# Nanobody variants against a Burkholderiaceae anti-anti-sigma factor

The starting design was a 116-residue nanobody (VHH), modelled against a strand, a loop and a helix of an anti-anti-sigma regulatory factor from Burkholderiaceae. All structures and binding effects described here were computed, and none was measured.

Target sequence: MTTAITVPIDIPMTIYHAAELKDVLLASIEEATHVRFDLSAVSEIDCAGAQLLFAARRSADERRHACEFVAASEGLRATLTLLGLGGMLAGGDSSAAVVPELERATS

Starting design: QLQLVESGGGLVQAGGSMRLSCAASGTTPILIMGWHRQAPGKQRELVAKILLRFPRYDDSVKGRFTISRDNTKNTVYLQMNSLKVEDTAVYYCAADIGTEDSPPYWGQGTQVTVSS

Numbering is sequential along each chain and follows no antibody scheme. CDR2 supplied most of the starting interface. Its Leu51 rested on target Val7 and Pro8, while Leu52 and Phe54 lay along the target helix. Binder Lys49 and Arg56 formed salt bridges with target Asp10. From CDR1, Ile32 touched target Pro8, and from CDR3, Gly98 hydrogen-bonded to target Thr6.

## F54H

Binder Phe54 lay against Asp23, Val24 and Ala27 of the target helix. Versus the starting design, F54H was predicted to bind worse and was set aside. The candidate had no reliable pose, but histidine's more polar ring may have been a poor match for the valine and alanine beneath it.

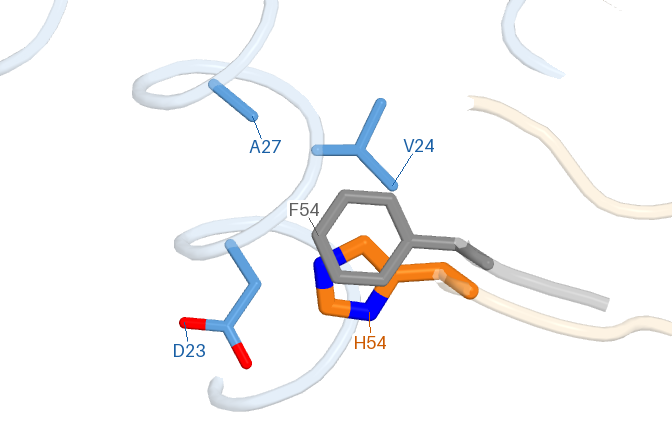
F54H beside target Asp23, Val24 and Ala27, with the old side chain gray, the new one orange and target residues blue. Only one of the repeated predictions is pictured each time, with dashes for its possible hydrogen bonds; the text goes by what most predictions agree on, which may be fewer bonds.

## R56K+T99D

Binder Arg56 formed salt bridges with target Asp10 and Glu20 and leaned on Ile11, while binder Thr99 only grazed target Ala4. With R56K+T99D on the binder, predicted binding was down against the start, which remained the current lead. No dependable pose emerged, and this pair alone could not show which change was responsible.

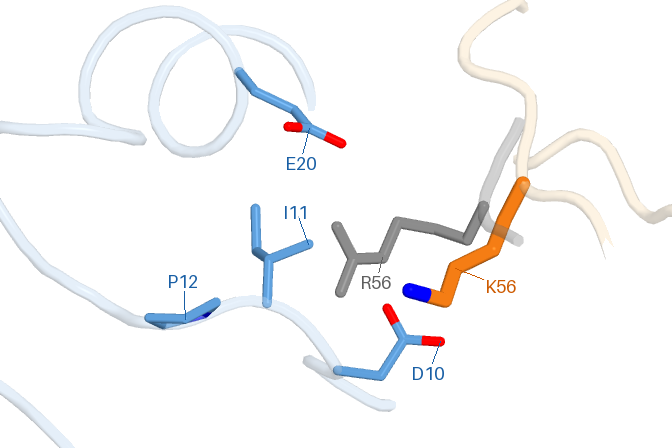
R56K with target Asp10, Ile11, Pro12 and Glu20.

## T99D

T99D was next evaluated alone, replacing the threonine that brushed target Ala4. The result was a tighter predicted binder, and it became the current lead. Asp99 made no lasting contact with the target, so the contacts did not explain the gain. The result did point to R56K as the liability in the preceding pair.

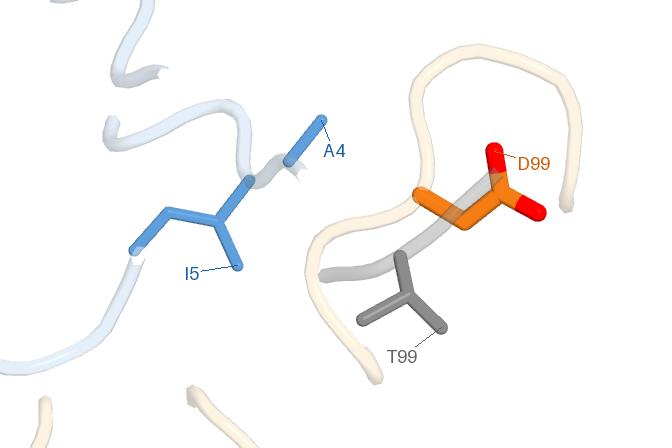
T99D near target Ala4 and Ile5.

## P29F

Pro29, in the binder's CDR1, had no persistent contact with the target. The computed verdict on P29F was a greatly improved binder, and the change was carried forward with T99D. Phe29 settled against Glu31 of the target helix. An aromatic ring can cover the methylene groups of a glutamate, so the change probably added buried surface where proline had offered little.

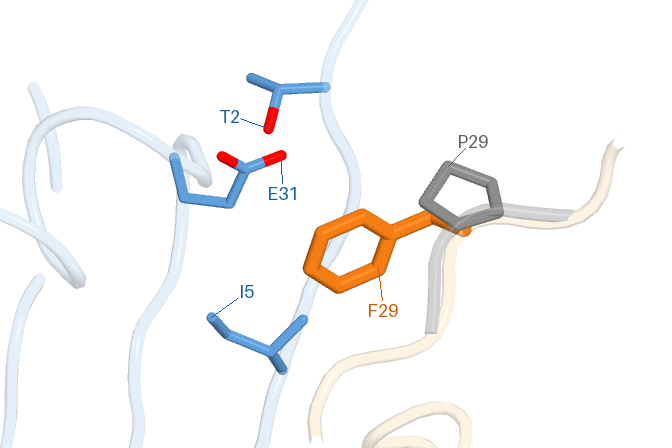
P29F with target Thr2, Ile5 and Glu31.

## L52P

In the current lead, binder Leu52 rested on target Ala27. Introduced into the binder, L52P gave a severely compromised predicted affinity and was dropped. The candidate could not be placed with confidence. Proline has less reach than leucine and restricts the backbone, so it may have both removed a nonpolar contact and distorted CDR2.

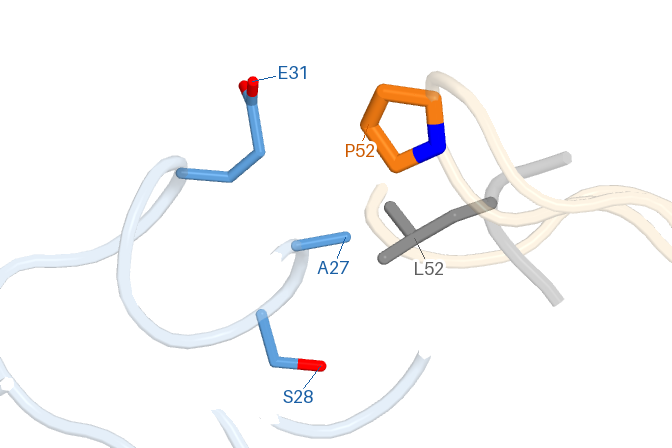
L52P with target Ala27, Ser28 and Glu31.

## F54V+E100G

Binder Phe54 covered target Asp23, Val24 and Ala27, and Glu100 in CDR3 formed a salt bridge with target Arg36. Versus the current lead, F54V+E100G was predicted to bind far worse and was not kept. Its pose was uncertain. Glycine could not keep the salt bridge and may have loosened CDR3, but this candidate did not separate the two changes.

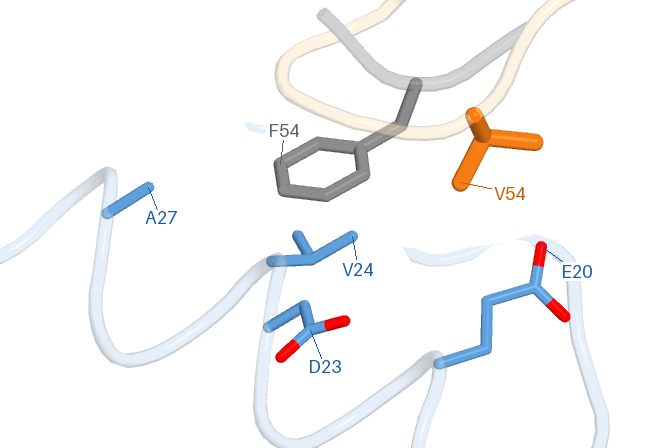
F54V with target Glu20, Asp23, Val24 and Ala27.

## R53G

Arg53, in CDR2, made only glancing contact with target Ala27. With R53G on the binder, predicted binding was about flat, and the current lead kept its arginine. Gly53 had no stable contact with the target. The side chain apparently contributed little in this design, despite lying between two interface residues.

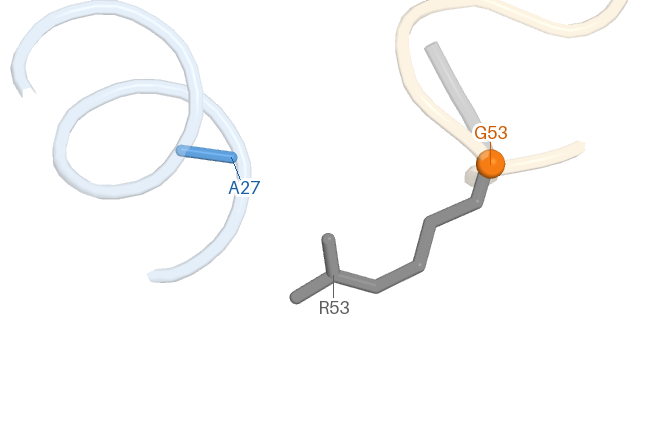
R53G near target Ala27.

## G98R

The backbone of binder Gly98 hydrogen-bonded to that of Thr6 in the target strand. When G98R was evaluated, the result was a far looser predicted binder than the current lead, which stayed in place. No trustworthy pose was found. Close backbone pairing may leave little room for a side chain, or may need a conformation that glycine adopts most easily.

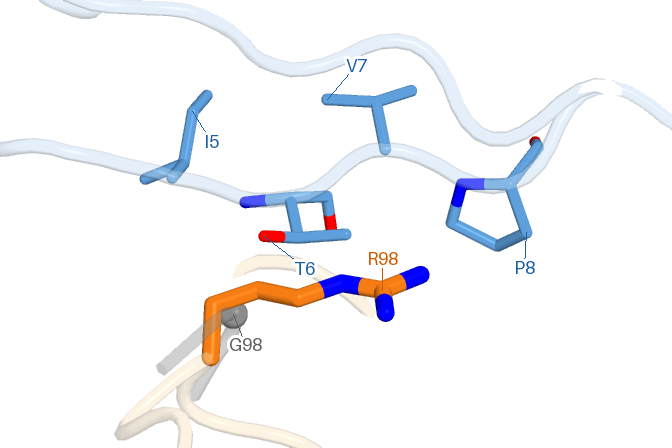
G98R laid onto the earlier design's pose, with target Ile5, Thr6, Val7 and Pro8.

## L51F+F54Y

Binder Leu51 touched Val7 on the target strand, and Phe54 touched target Asp23, Val24 and Ala27. For L51F+F54Y, the computed verdict was a badly impaired binder, and the pair was discarded. The binding geometry was unresolved. Both changes added bulk and could have crowded CDR2 against the target, though neither could be blamed individually.

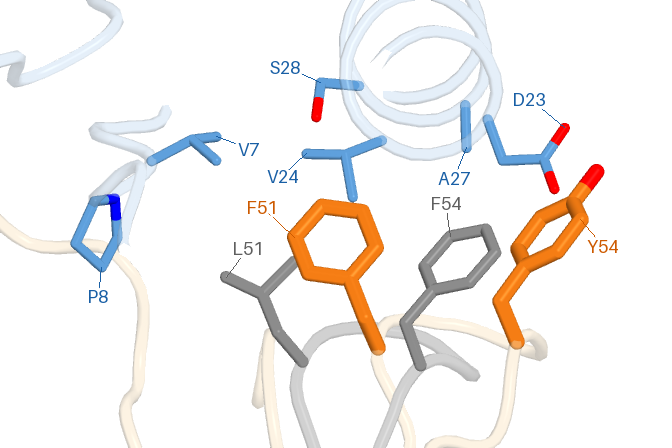
L51F+F54Y with target Val7, Pro8, Asp23, Val24, Ala27 and Ser28.

## F54W

This change enlarged the binder ring that spanned target Asp23, Val24 and Ala27. Once introduced, F54W left the modelled affinity heavily compromised, and the current lead stood. Trp54 retained only the Val24 contact, although binder Glu100 gained a hydrogen bond to target Thr6. The indole was probably too large to sit well on this stretch of helix.

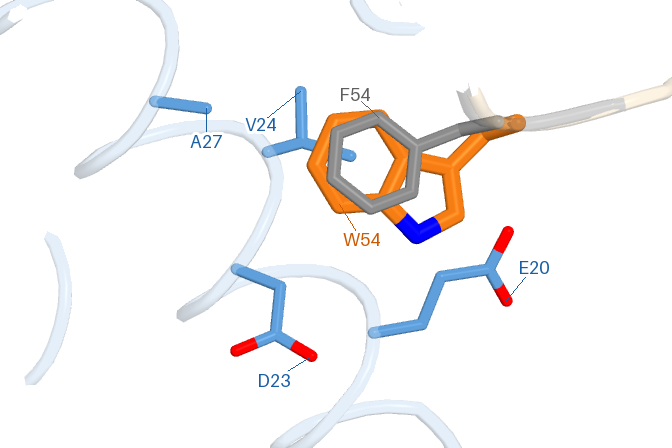
F54W with target Glu20, Asp23, Val24 and Ala27.

## F54P

Here proline replaced the same phenylalanine over target Asp23, Val24 and Ala27. Versus the current lead, F54P was expected to bind far worse and was rejected.

The pose shifted, leaving Pro54 just brushing target Ile11. Binder Leu52 moved from target Ala27 to Ile11, Glu20 and Val24. Binder Lys49 lost its salt bridge to target Asp10, and Leu51 came away from target Val7. Proline likely reshaped CDR2, disturbing contacts well beyond its own position.

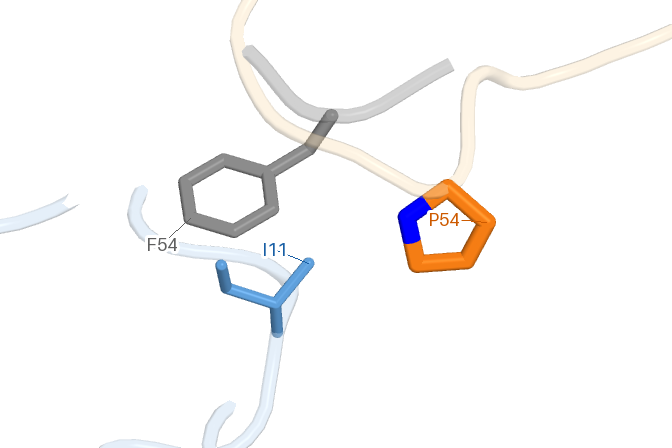
F54P near target Ile11, with the old binder laid onto the new pose.

## F54V+E100Q

Binder Phe54 still sat on target Asp23, Val24 and Ala27, and binder Glu100 still paired with target Arg36. With F54V+E100Q on the binder, predicted binding was up, and both changes joined the current lead.

Val54 held on to target Asp23 and Val24, while Gln100 only skimmed target Thr6 and Arg36. Binder Phe29, Leu51 and Arg53 gained packing against target Ile5, Val24 and Ala27, respectively. A compact valine may have let these residues settle closer, but neither change was tested alone. This candidate differed from F54V+E100G only at position 100, so glutamine was clearly favored over glycine there, perhaps because it kept CDR3 better ordered.

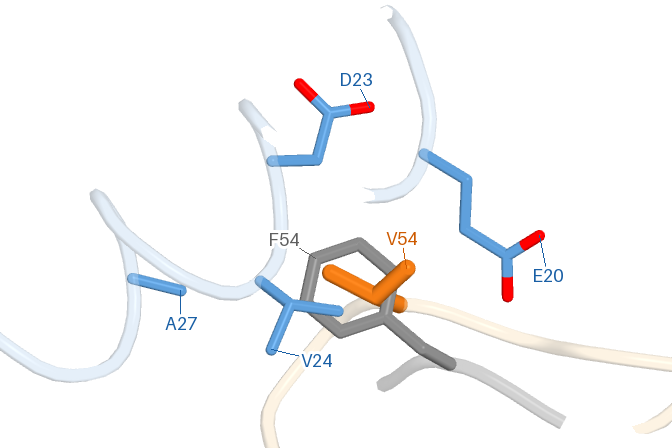
F54V beside target Glu20, Asp23, Val24 and Ala27.

## G98S+S102G

In CDR3, Gly98 made its backbone hydrogen bond to target Thr6, while Ser102 had no regular partner on the target. On evaluation, G98S+S102G was a much looser predicted binder than the current lead and was not adopted. It lacked a convincing pose. As with G98R, a side chain at position 98 may have hindered backbone pairing, though added flexibility from S102G could also have mattered.

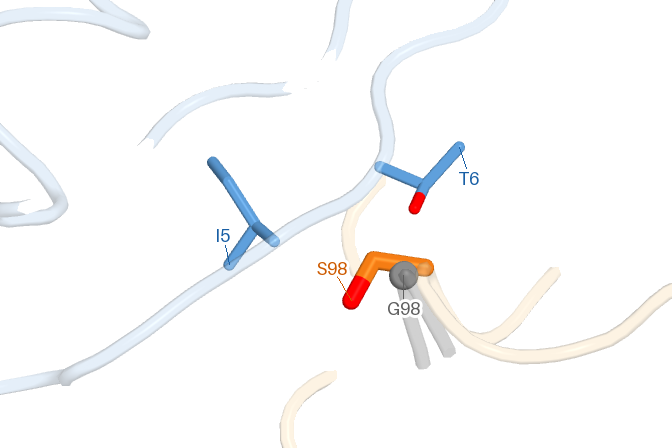
G98S with target Ile5 and Thr6.

## L31R+R56S

Leu31, in CDR1, lay against target Val7. Binder Arg56 held target Asp10 through a salt bridge and a hydrogen bond to its backbone, and also rested on Ile11 and Glu20. The predicted verdict on L31R+R56S was a severely impaired binder, so the current lead was unchanged. No pose was well supported. Placing a charge beside a nonpolar strand residue and removing the arginine were both plausible causes.

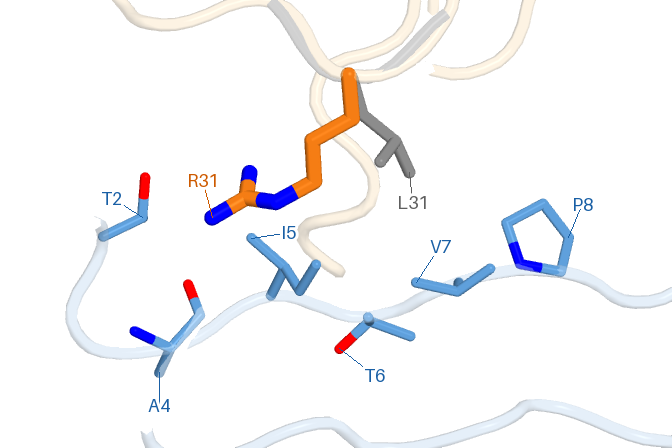
L31R laid onto the earlier design's pose, with target Thr2 and Ala4 through Pro8.

## L51I

Binder Leu51 now bridged Val7 on the target strand and Val24 on the helix. Introduced into the binder, L51I compromised the predicted affinity and was left out. Ile51 made only light contact with target Val7 and Pro8, although binder Arg56 gained a salt bridge to target Glu20. The two side chains are the same size, so shape probably mattered, with isoleucine branching too near the backbone to reach both valines.

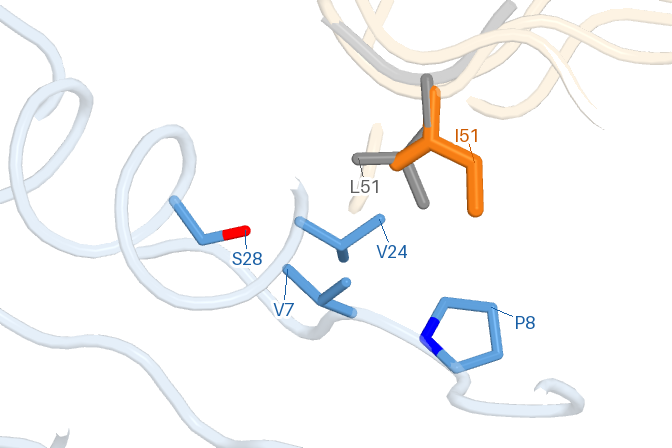
L51I with target Val7, Pro8, Val24 and Ser28.

## R56K

Binder Arg56 engaged both the side chain and backbone of target Asp10 while lying against Ile11 and Glu20. Versus the current lead, R56K was predicted to bind far worse and was not retained. The candidate had no reliable placement. Lysine preserved the charge, which suggested that the site also needed arginine's reach and its flat, hydrogen-bonding guanidinium group.

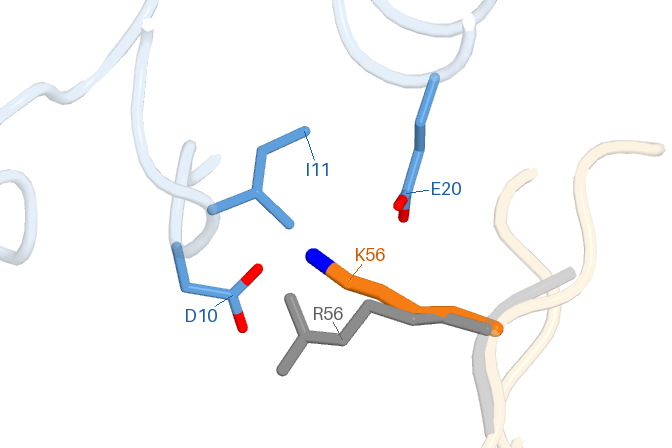
R56K laid onto the earlier design's pose, with target Asp10, Ile11 and Glu20.

## P29F+F54V+T99D+E100Q

The best design of the series carried P29F+F54V+T99D+E100Q. It was predicted to bind far better than the start, and its interface was modelled with confidence.

Final design: QLQLVESGGGLVQAGGSMRLSCAASGTTFILIMGWHRQAPGKQRELVAKILLRVPRYDDSVKGRFTISRDNTKNTVYLQMNSLKVEDTAVYYCAADIGDQDSPPYWGQGTQVTVSS

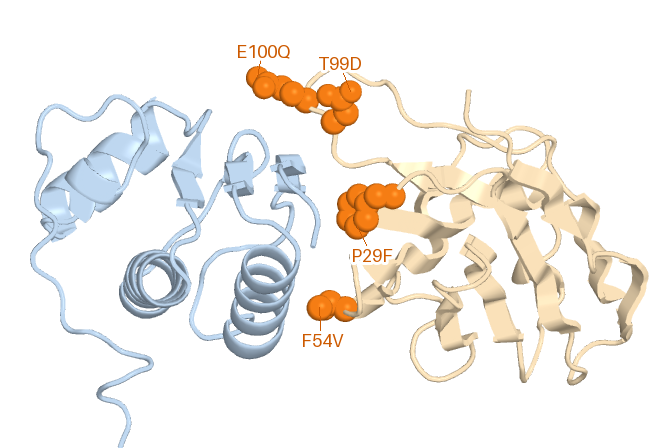
The whole final complex, with the target pale blue, the binder pale orange and side chains that differ from the start as orange spheres.

The predictions favored a binder with nonpolar side chains across the target's strand and helix. Binder Leu31 and Ile32 covered the strand, Leu52 and Val54 covered the helix, and Phe29 and Leu51 spanned both. Position 51 did best with leucine. Position 54 accepted phenylalanine or, alongside Gln100, valine.

They also favored Lys49 and specifically arginine at 56 opposite target Asp10, and glycine at 98 for backbone pairing with target Thr6. Binder Asp99 helped without an evident contact. Arg53 formed a salt bridge with target Glu30 in the final design, though it had been dispensable earlier.

The predictions argued against proline at binder positions 52 or 54, histidine or tryptophan at 54, a side chain at 98, and glycine at 100 alongside Val54. Even the conservative changes L51I and R56K weakened predicted binding, which suggested that this surface selected for side-chain shape as well as charge and hydrophobicity.